# Variants of a nanobody designed against SepF

The starting design is a 124-residue nanobody (VHH) modelled against the cell division protein SepF from Actinomycetes. Its three CDR loops lie across a target helix and the neighbouring strands.

Target sequence: MIKTLRPRSYDEAIDIGHYFCEGFAVVLDLTGLAPDDALSFVDFASGLVIGREGAMERVTPGVFVLHPHPGRAPTGTARPAITSA

Starting nanobody: DVQLVESGGGLVQPGGSLRLSCAASGRTSDIFAMGWFRQAPGKEREFIGAILWSFGTTYYAVSEKGRFTISRDNSKNTLYLQMNSLRPEDTAVYYCAAAEPLRNFKRPENYDYWGQGTLVTVSS

Residues are numbered sequentially along each chain, not by an antibody scheme. CDR1 meets the target's strands, and CDR2 sits at the helix near target Leu39 and Asp43. CDR3 spans both elements: its Leu102 rests against target Ser46, Ile50 and Met56 and forms a backbone-to-backbone hydrogen bond with Met56.

All structures, and every rise, fall or lack of change in binding, are computed rather than measured. Each round makes one change to the incumbent, the best design so far.

## Round 1: Y59N

Tyr59 in CDR2, which only grazes target Ser46, becomes asparagine. Computed binding goes down. The variant cannot be placed reliably, and so faint an original contact does little to explain the loss.

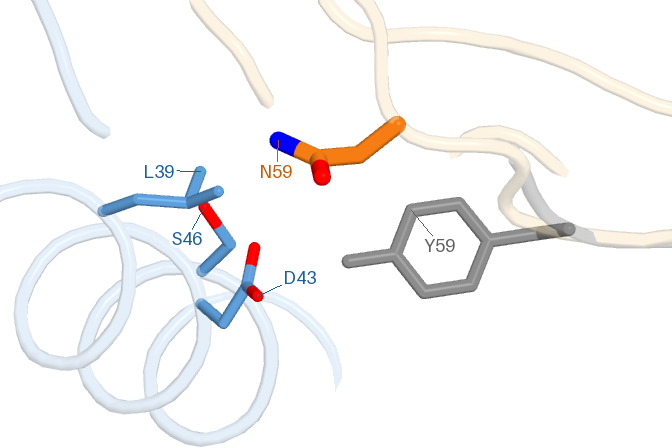
Y59N overlaid on the earlier pose, with the old side chain in gray, the new one in orange and target Leu39, Asp43 and Ser46 in blue. These views use one predicted model apiece and draw its polar contacts as dashes; some don't hold up in repeat predictions, and the text doesn't count them.

## Round 2: F55V

Valine replaces Phe55 in CDR2, whose ring lies against target Leu39, Val42 and Phe64. The change lowers computed binding. No dependable pose emerges, but valine is probably a poor substitute for a broad ring on this hydrophobic patch.

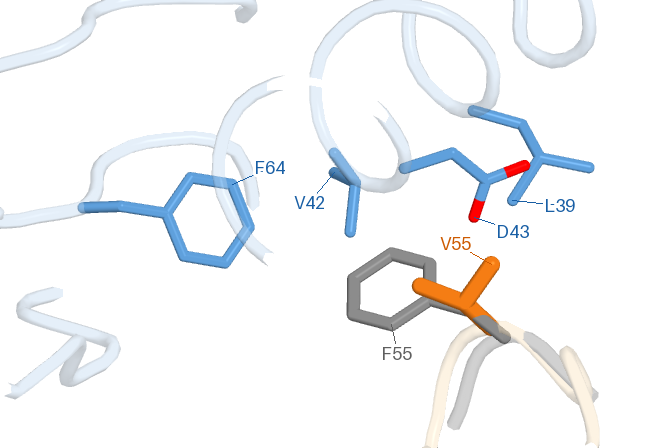
F55V overlaid on the earlier pose, with target Leu39, Val42, Asp43 and Phe64.

## Round 3: R103S

Arg103 in CDR3 leans on target Ala55 and is changed to serine. Computed binding falls sharply. The variant's placement is uncertain, so a need for arginine's length or charge can only be inferred.

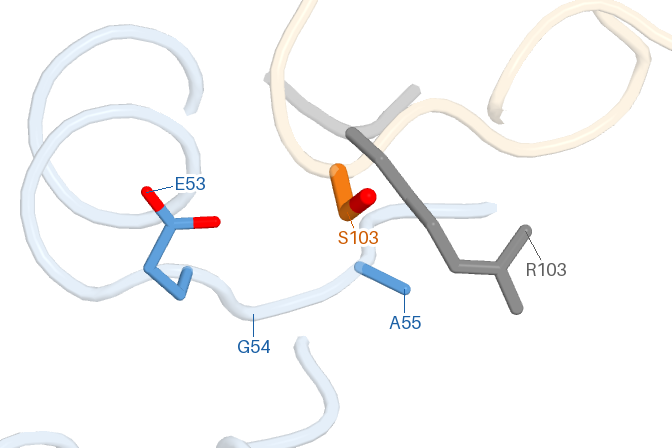
R103S overlaid on the earlier pose, with target Glu53, Gly54 and Ala55.

## Round 4: T57I

Thr57 in CDR2, which touches and hydrogen-bonds to target Asp43, becomes isoleucine. Computed binding goes up, and the variant becomes the incumbent. Ile57 gives up the hydrogen bond but contacts both Asp43 and Leu39, while binder Tyr59 gains a hydrogen bond to target Ser46. The added hydrophobic contact and the new bond appear to outweigh the loss.

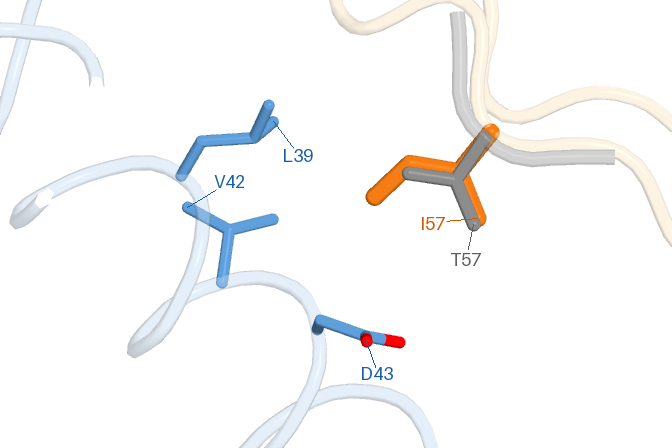
T57I beside target Leu39, Val42 and Asp43.

## Round 5: R107A

Alanine replaces Arg107, the CDR3 residue that forms a salt bridge with target Glu53. A large drop in computed binding follows. Ala107 makes no lasting target contact, and binder Asn104 loses both its hydrogen bond to Glu53 and its contact with Ile50. The salt bridge may therefore also steady the surrounding loop.

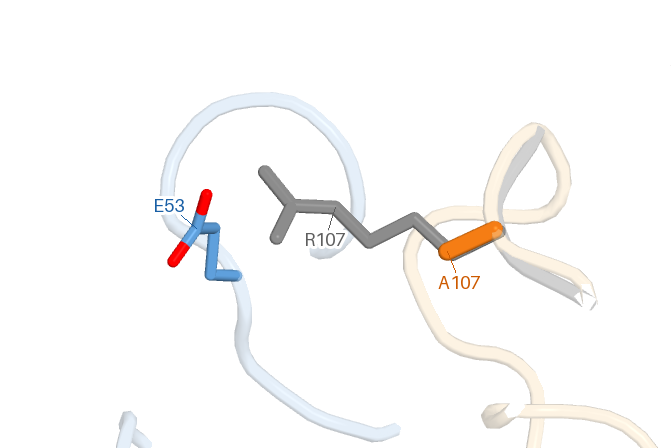
R107A with target Glu53.

## Round 6: F55W

Binder Phe55, seated on target Leu39, Val42 and Phe64, is changed to tryptophan. Computed binding is essentially unchanged, and the incumbent stays. Trp55 covers the same three residues, although binder Asn104 loses contact with target Ile50. The patch seems to accept a larger aromatic ring without rewarding it.

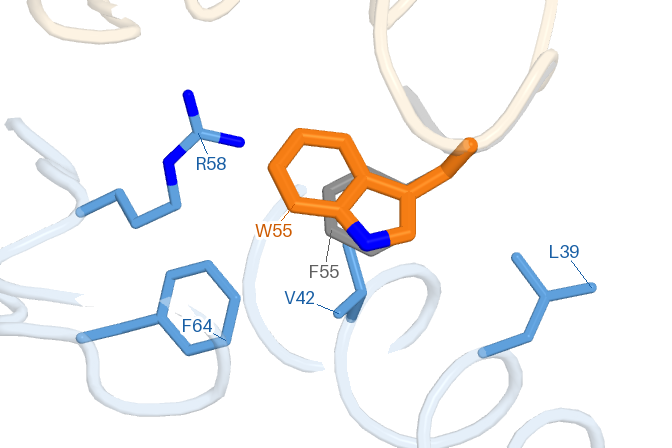
F55W with the old binder overlaid on the new pose, near target Leu39, Val42, Arg58 and Phe64.

## Round 7: P101I

Pro101 in CDR3, in faint contact with target Met56 and Glu57, becomes isoleucine. This raises computed binding, and the change is kept. Ile101 settles against Glu57, while binder Asn104 loses its contact with target Ile50. The branched side chain may cover the strand better, and removing proline may also relax the loop backbone.

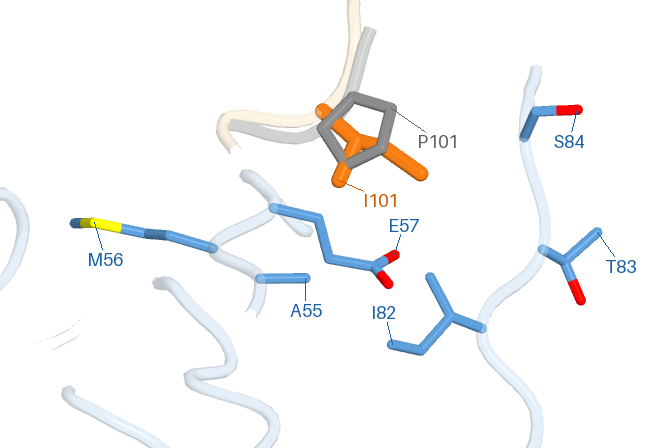
P101I with target Ala55, Met56, Glu57, Ile82, Thr83 and Ser84.

## Round 8: F32W

Tryptophan replaces Phe32 in CDR1, which sits against target Met56, Glu57 and Phe64. Computed binding goes down steeply. No reliable pose is obtained; one possibility is that the larger ring fits poorly against the strands.

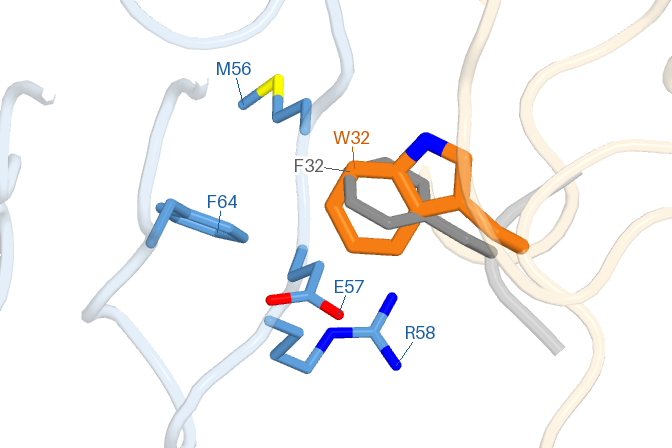
F32W with target Met56, Glu57, Arg58 and Phe64.

## Round 9: R103L

Binder Arg103, resting on target Ala55, is changed to leucine. The result is much lower computed binding. Leu103 still contacts Ala55, so the contacts do not explain the drop. Arginine's positive charge may matter near the acidic target Glu53, which would also fit the serine result.

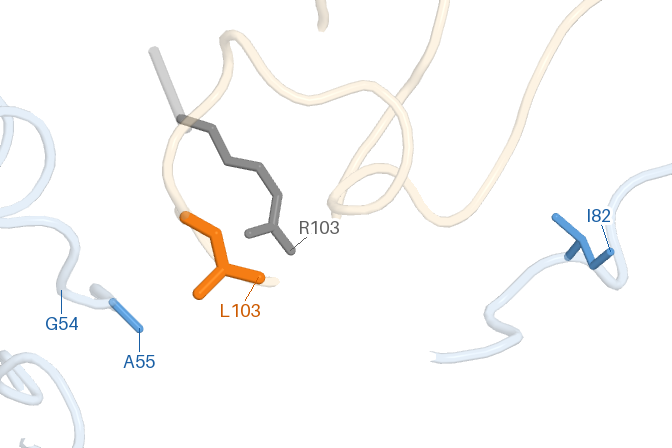
R103L with target Gly54, Ala55 and Ile82.

## Round 10: F105L

Phe105 in CDR3 lies against target Ile50 and becomes leucine. Computed binding rises, and F105L joins T57I and P101I in the incumbent. Leu105 has the same partner, leaving the gain unexplained by contacts alone. A smaller aliphatic side chain may simply nest better against the helix.

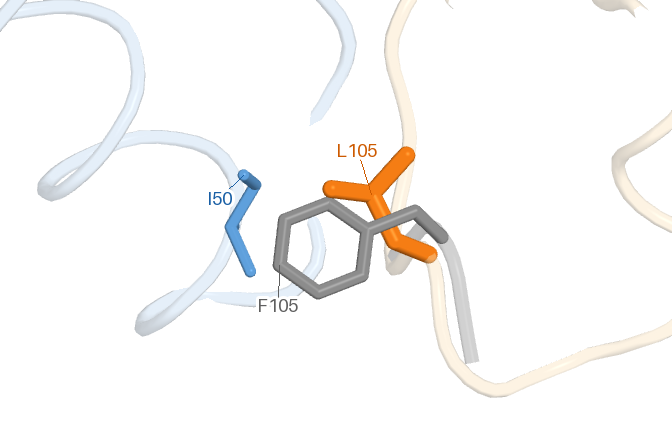
F105L beside target Ile50.

## Round 11: F55L

Leucine replaces binder Phe55, which spans target Leu39, Val42 and Phe64. Computed binding drops far below the incumbent's. Leu55 keeps the two helix contacts but misses Phe64, and binder Ile57 loses a contact with Val42 that it makes in the incumbent. Together with the valine and tryptophan results, this suggests that bridging helix and strand takes an aromatic ring.

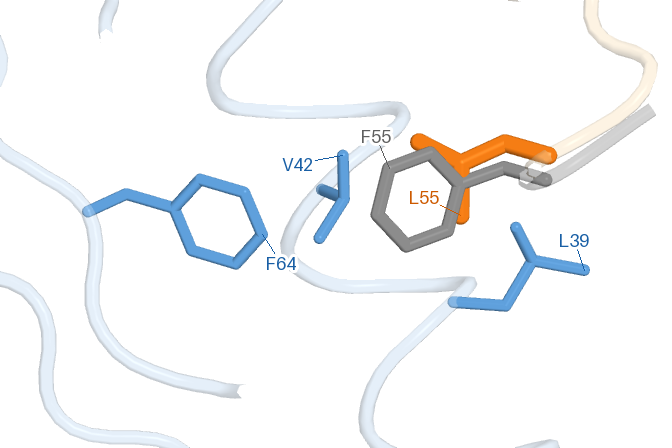
F55L with target Leu39, Val42 and Phe64.

## Round 12: S29N

Ser29 in CDR1, whose backbone hydrogen-bonds to target Arg58, becomes asparagine. Computed binding holds about level, and the change is not kept. Asn29 only brushes Arg58, which suggests that the hydrogen bond contributes little.

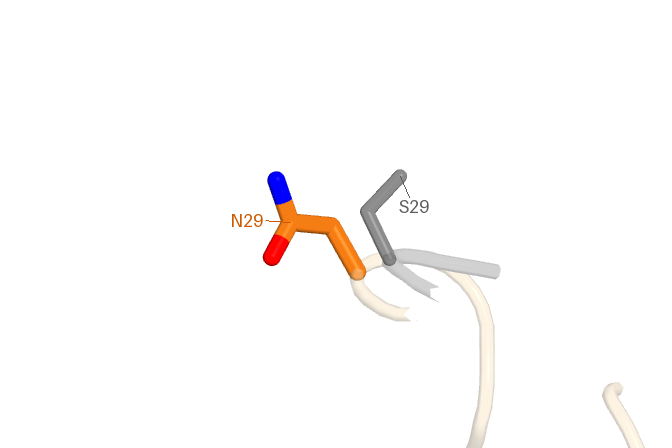
S29N, with no target residue near enough to be drawn.

## Round 13: I101N

Binder Ile101, which in the current model lightly touches target Ala55, Met56 and Glu57, is changed to asparagine. This sends computed binding down markedly. Asn101 makes similarly light contacts with Met56, Glu57 and Arg58, so these explain little. The position may favor a sizeable nonpolar side chain, since an amide is costly to shield from water without a partner.

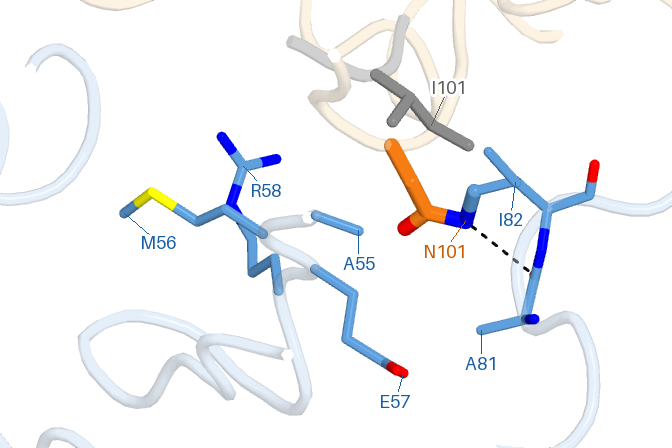
I101N with target Ala55, Met56, Glu57, Arg58, Ala81 and Ile82.

## Round 14: F32W

In the incumbent that now carries Leu105, Phe32 contacts target Met56, Glu57 and Phe64 and is replaced by tryptophan. As in round 8, computed binding falls heavily. Here Trp32 keeps all three contacts and even adds a hydrogen bond to the Met56 backbone. The contacts do not account for the loss, which may reflect strain from the bulkier ring.

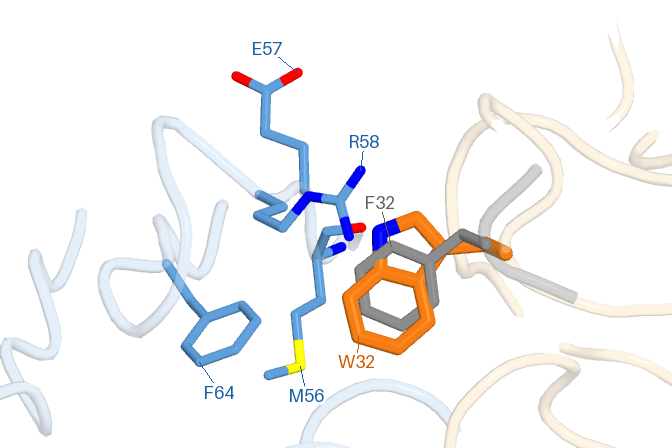
F32W beside target Met56, Glu57, Arg58 and Phe64.

## Round 15: F32R

Arginine takes the place of binder Phe32 against target Met56, Glu57 and Phe64. Computed binding is far lower. The variant has no trustworthy pose, but a charged group probably suits the nonpolar Met56 and Phe64 poorly, even with Glu57 nearby.

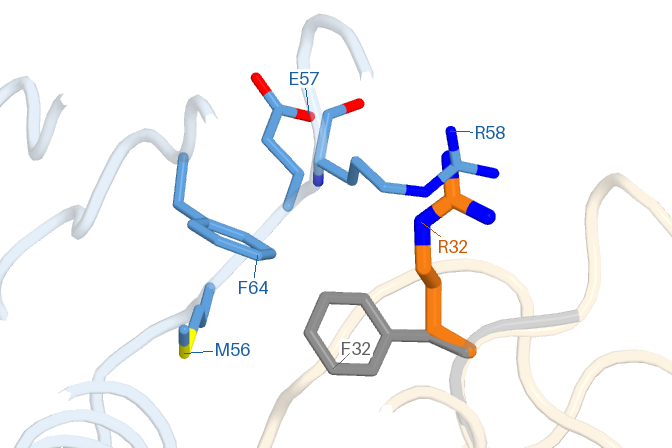
F32R overlaid on the earlier pose, with target Met56, Glu57, Arg58 and Phe64.

## Round 16: F32L

Binder Phe32, with its contacts to target Met56, Glu57 and Phe64, becomes leucine. Computed binding goes down by a wide margin. Leu32 retains only Glu57 and loses both hydrophobic partners. Since larger, smaller and charged replacements all fare badly, the site appears to select for phenylalanine's shape.

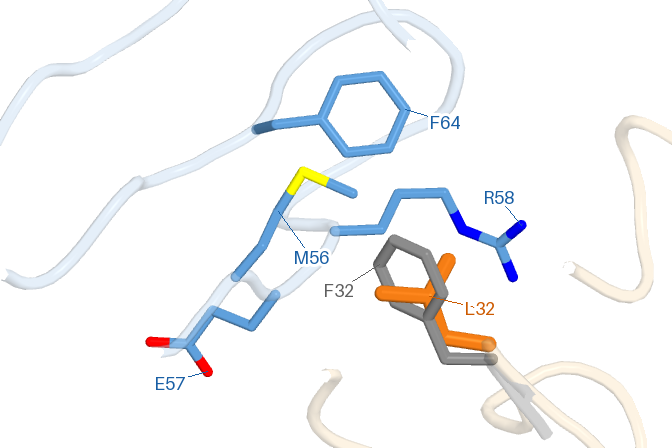
F32L with target Met56, Glu57, Arg58 and Phe64.

## Round 17: R103V

Valine replaces binder Arg103 where it meets target Ala55. The decrease in computed binding is large. Val103 just skims Gly54 and Ala55, and although binder Ile101 gains firmer contact with target Glu57, binder Asn104 and Arg107 both lose their hold on target Glu53. Arginine may help position this loop through a combination of reach and charge that serine, leucine and valine lack.

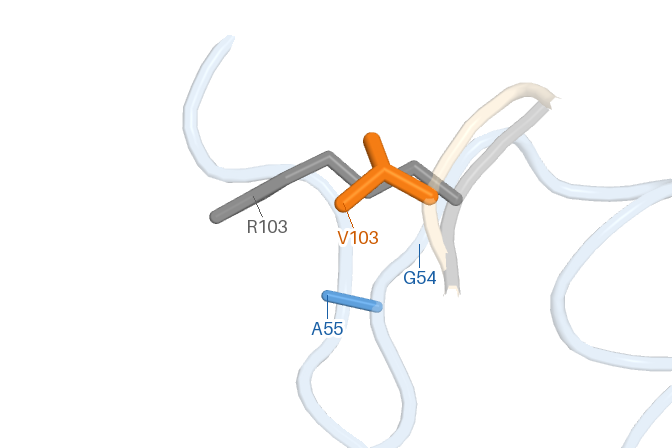
R103V with target Gly54 and Ala55.

## Round 18: I57V

Binder Ile57, in contact with target Leu39, Val42 and Asp43, is shortened to valine. Computed binding goes down. Val57 reaches only Asp43, like the similarly sized threonine before it. Isoleucine's extra carbon probably supplies the reach to the helix's hydrophobic residues.

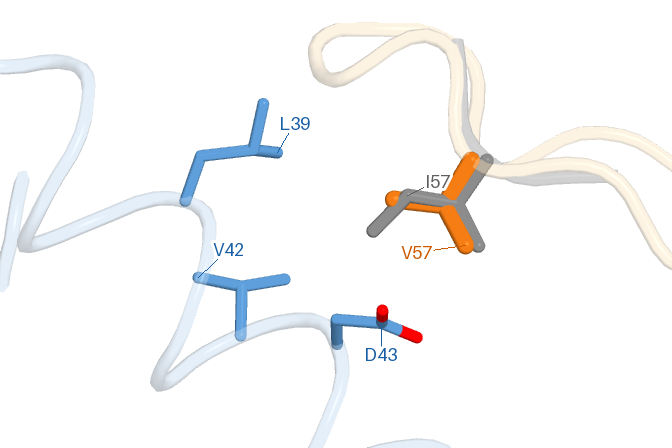
I57V with target Leu39, Val42 and Asp43.

## Round 19: L52T

Leu52 in CDR2, in marginal contact with target Val42 and Ser46, becomes threonine. Computed binding declines sharply. Thr52 has no persistent target contact, and binder Tyr59 loses its hydrogen bond to Ser46. Leu52 may matter mainly as a support for its neighbours in the loop.

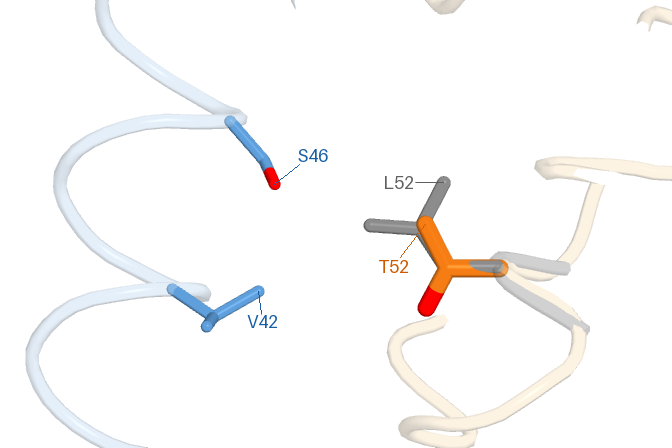
L52T with target Val42 and Ser46.

## The final design and what the target favors

The best design is the incumbent from round 10, T57I+P101I+F105L, whose computed binding is far above that of the start. Its interface is predicted with confidence.

Final nanobody: DVQLVESGGGLVQPGGSLRLSCAASGRTSDIFAMGWFRQAPGKEREFIGAILWSFGITYYAVSEKGRFTISRDNSKNTLYLQMNSLRPEDTAVYYCAAAEILRNLKRPENYDYWGQGTLVTVSS

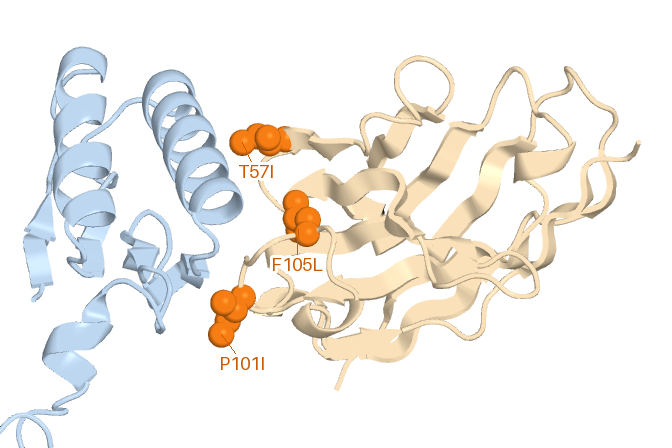
The whole final complex, with the target in pale blue, the binder in pale orange and the side chains that differ from the start as orange spheres.

The predictions favor a binder that covers SepF's helix and strands with closely fitted hydrophobic side chains. Two aromatic residues share target Phe64: phenylalanine at binder position 32, and phenylalanine or tryptophan at 55. Isoleucine is preferred at 57, where it reaches target Leu39 and Val42, and at 101 beside the strand. Leucine is preferred at 105, against target Ile50, and at 52. Binder Leu102 sits centrally and pairs with the target backbone, but no round tests it.

Among polar contacts, the predictions favor binder Tyr59 at target Ser46, Arg107 with the untested Asn104 at target Glu53, and arginine at 103 nearby. Position 29 tolerates serine or asparagine. The models argue against resizing or charging position 32, removing the ring at 55 or 59, replacing the arginine at 103 or 107, and placing short or polar side chains at 52, 57 or 101.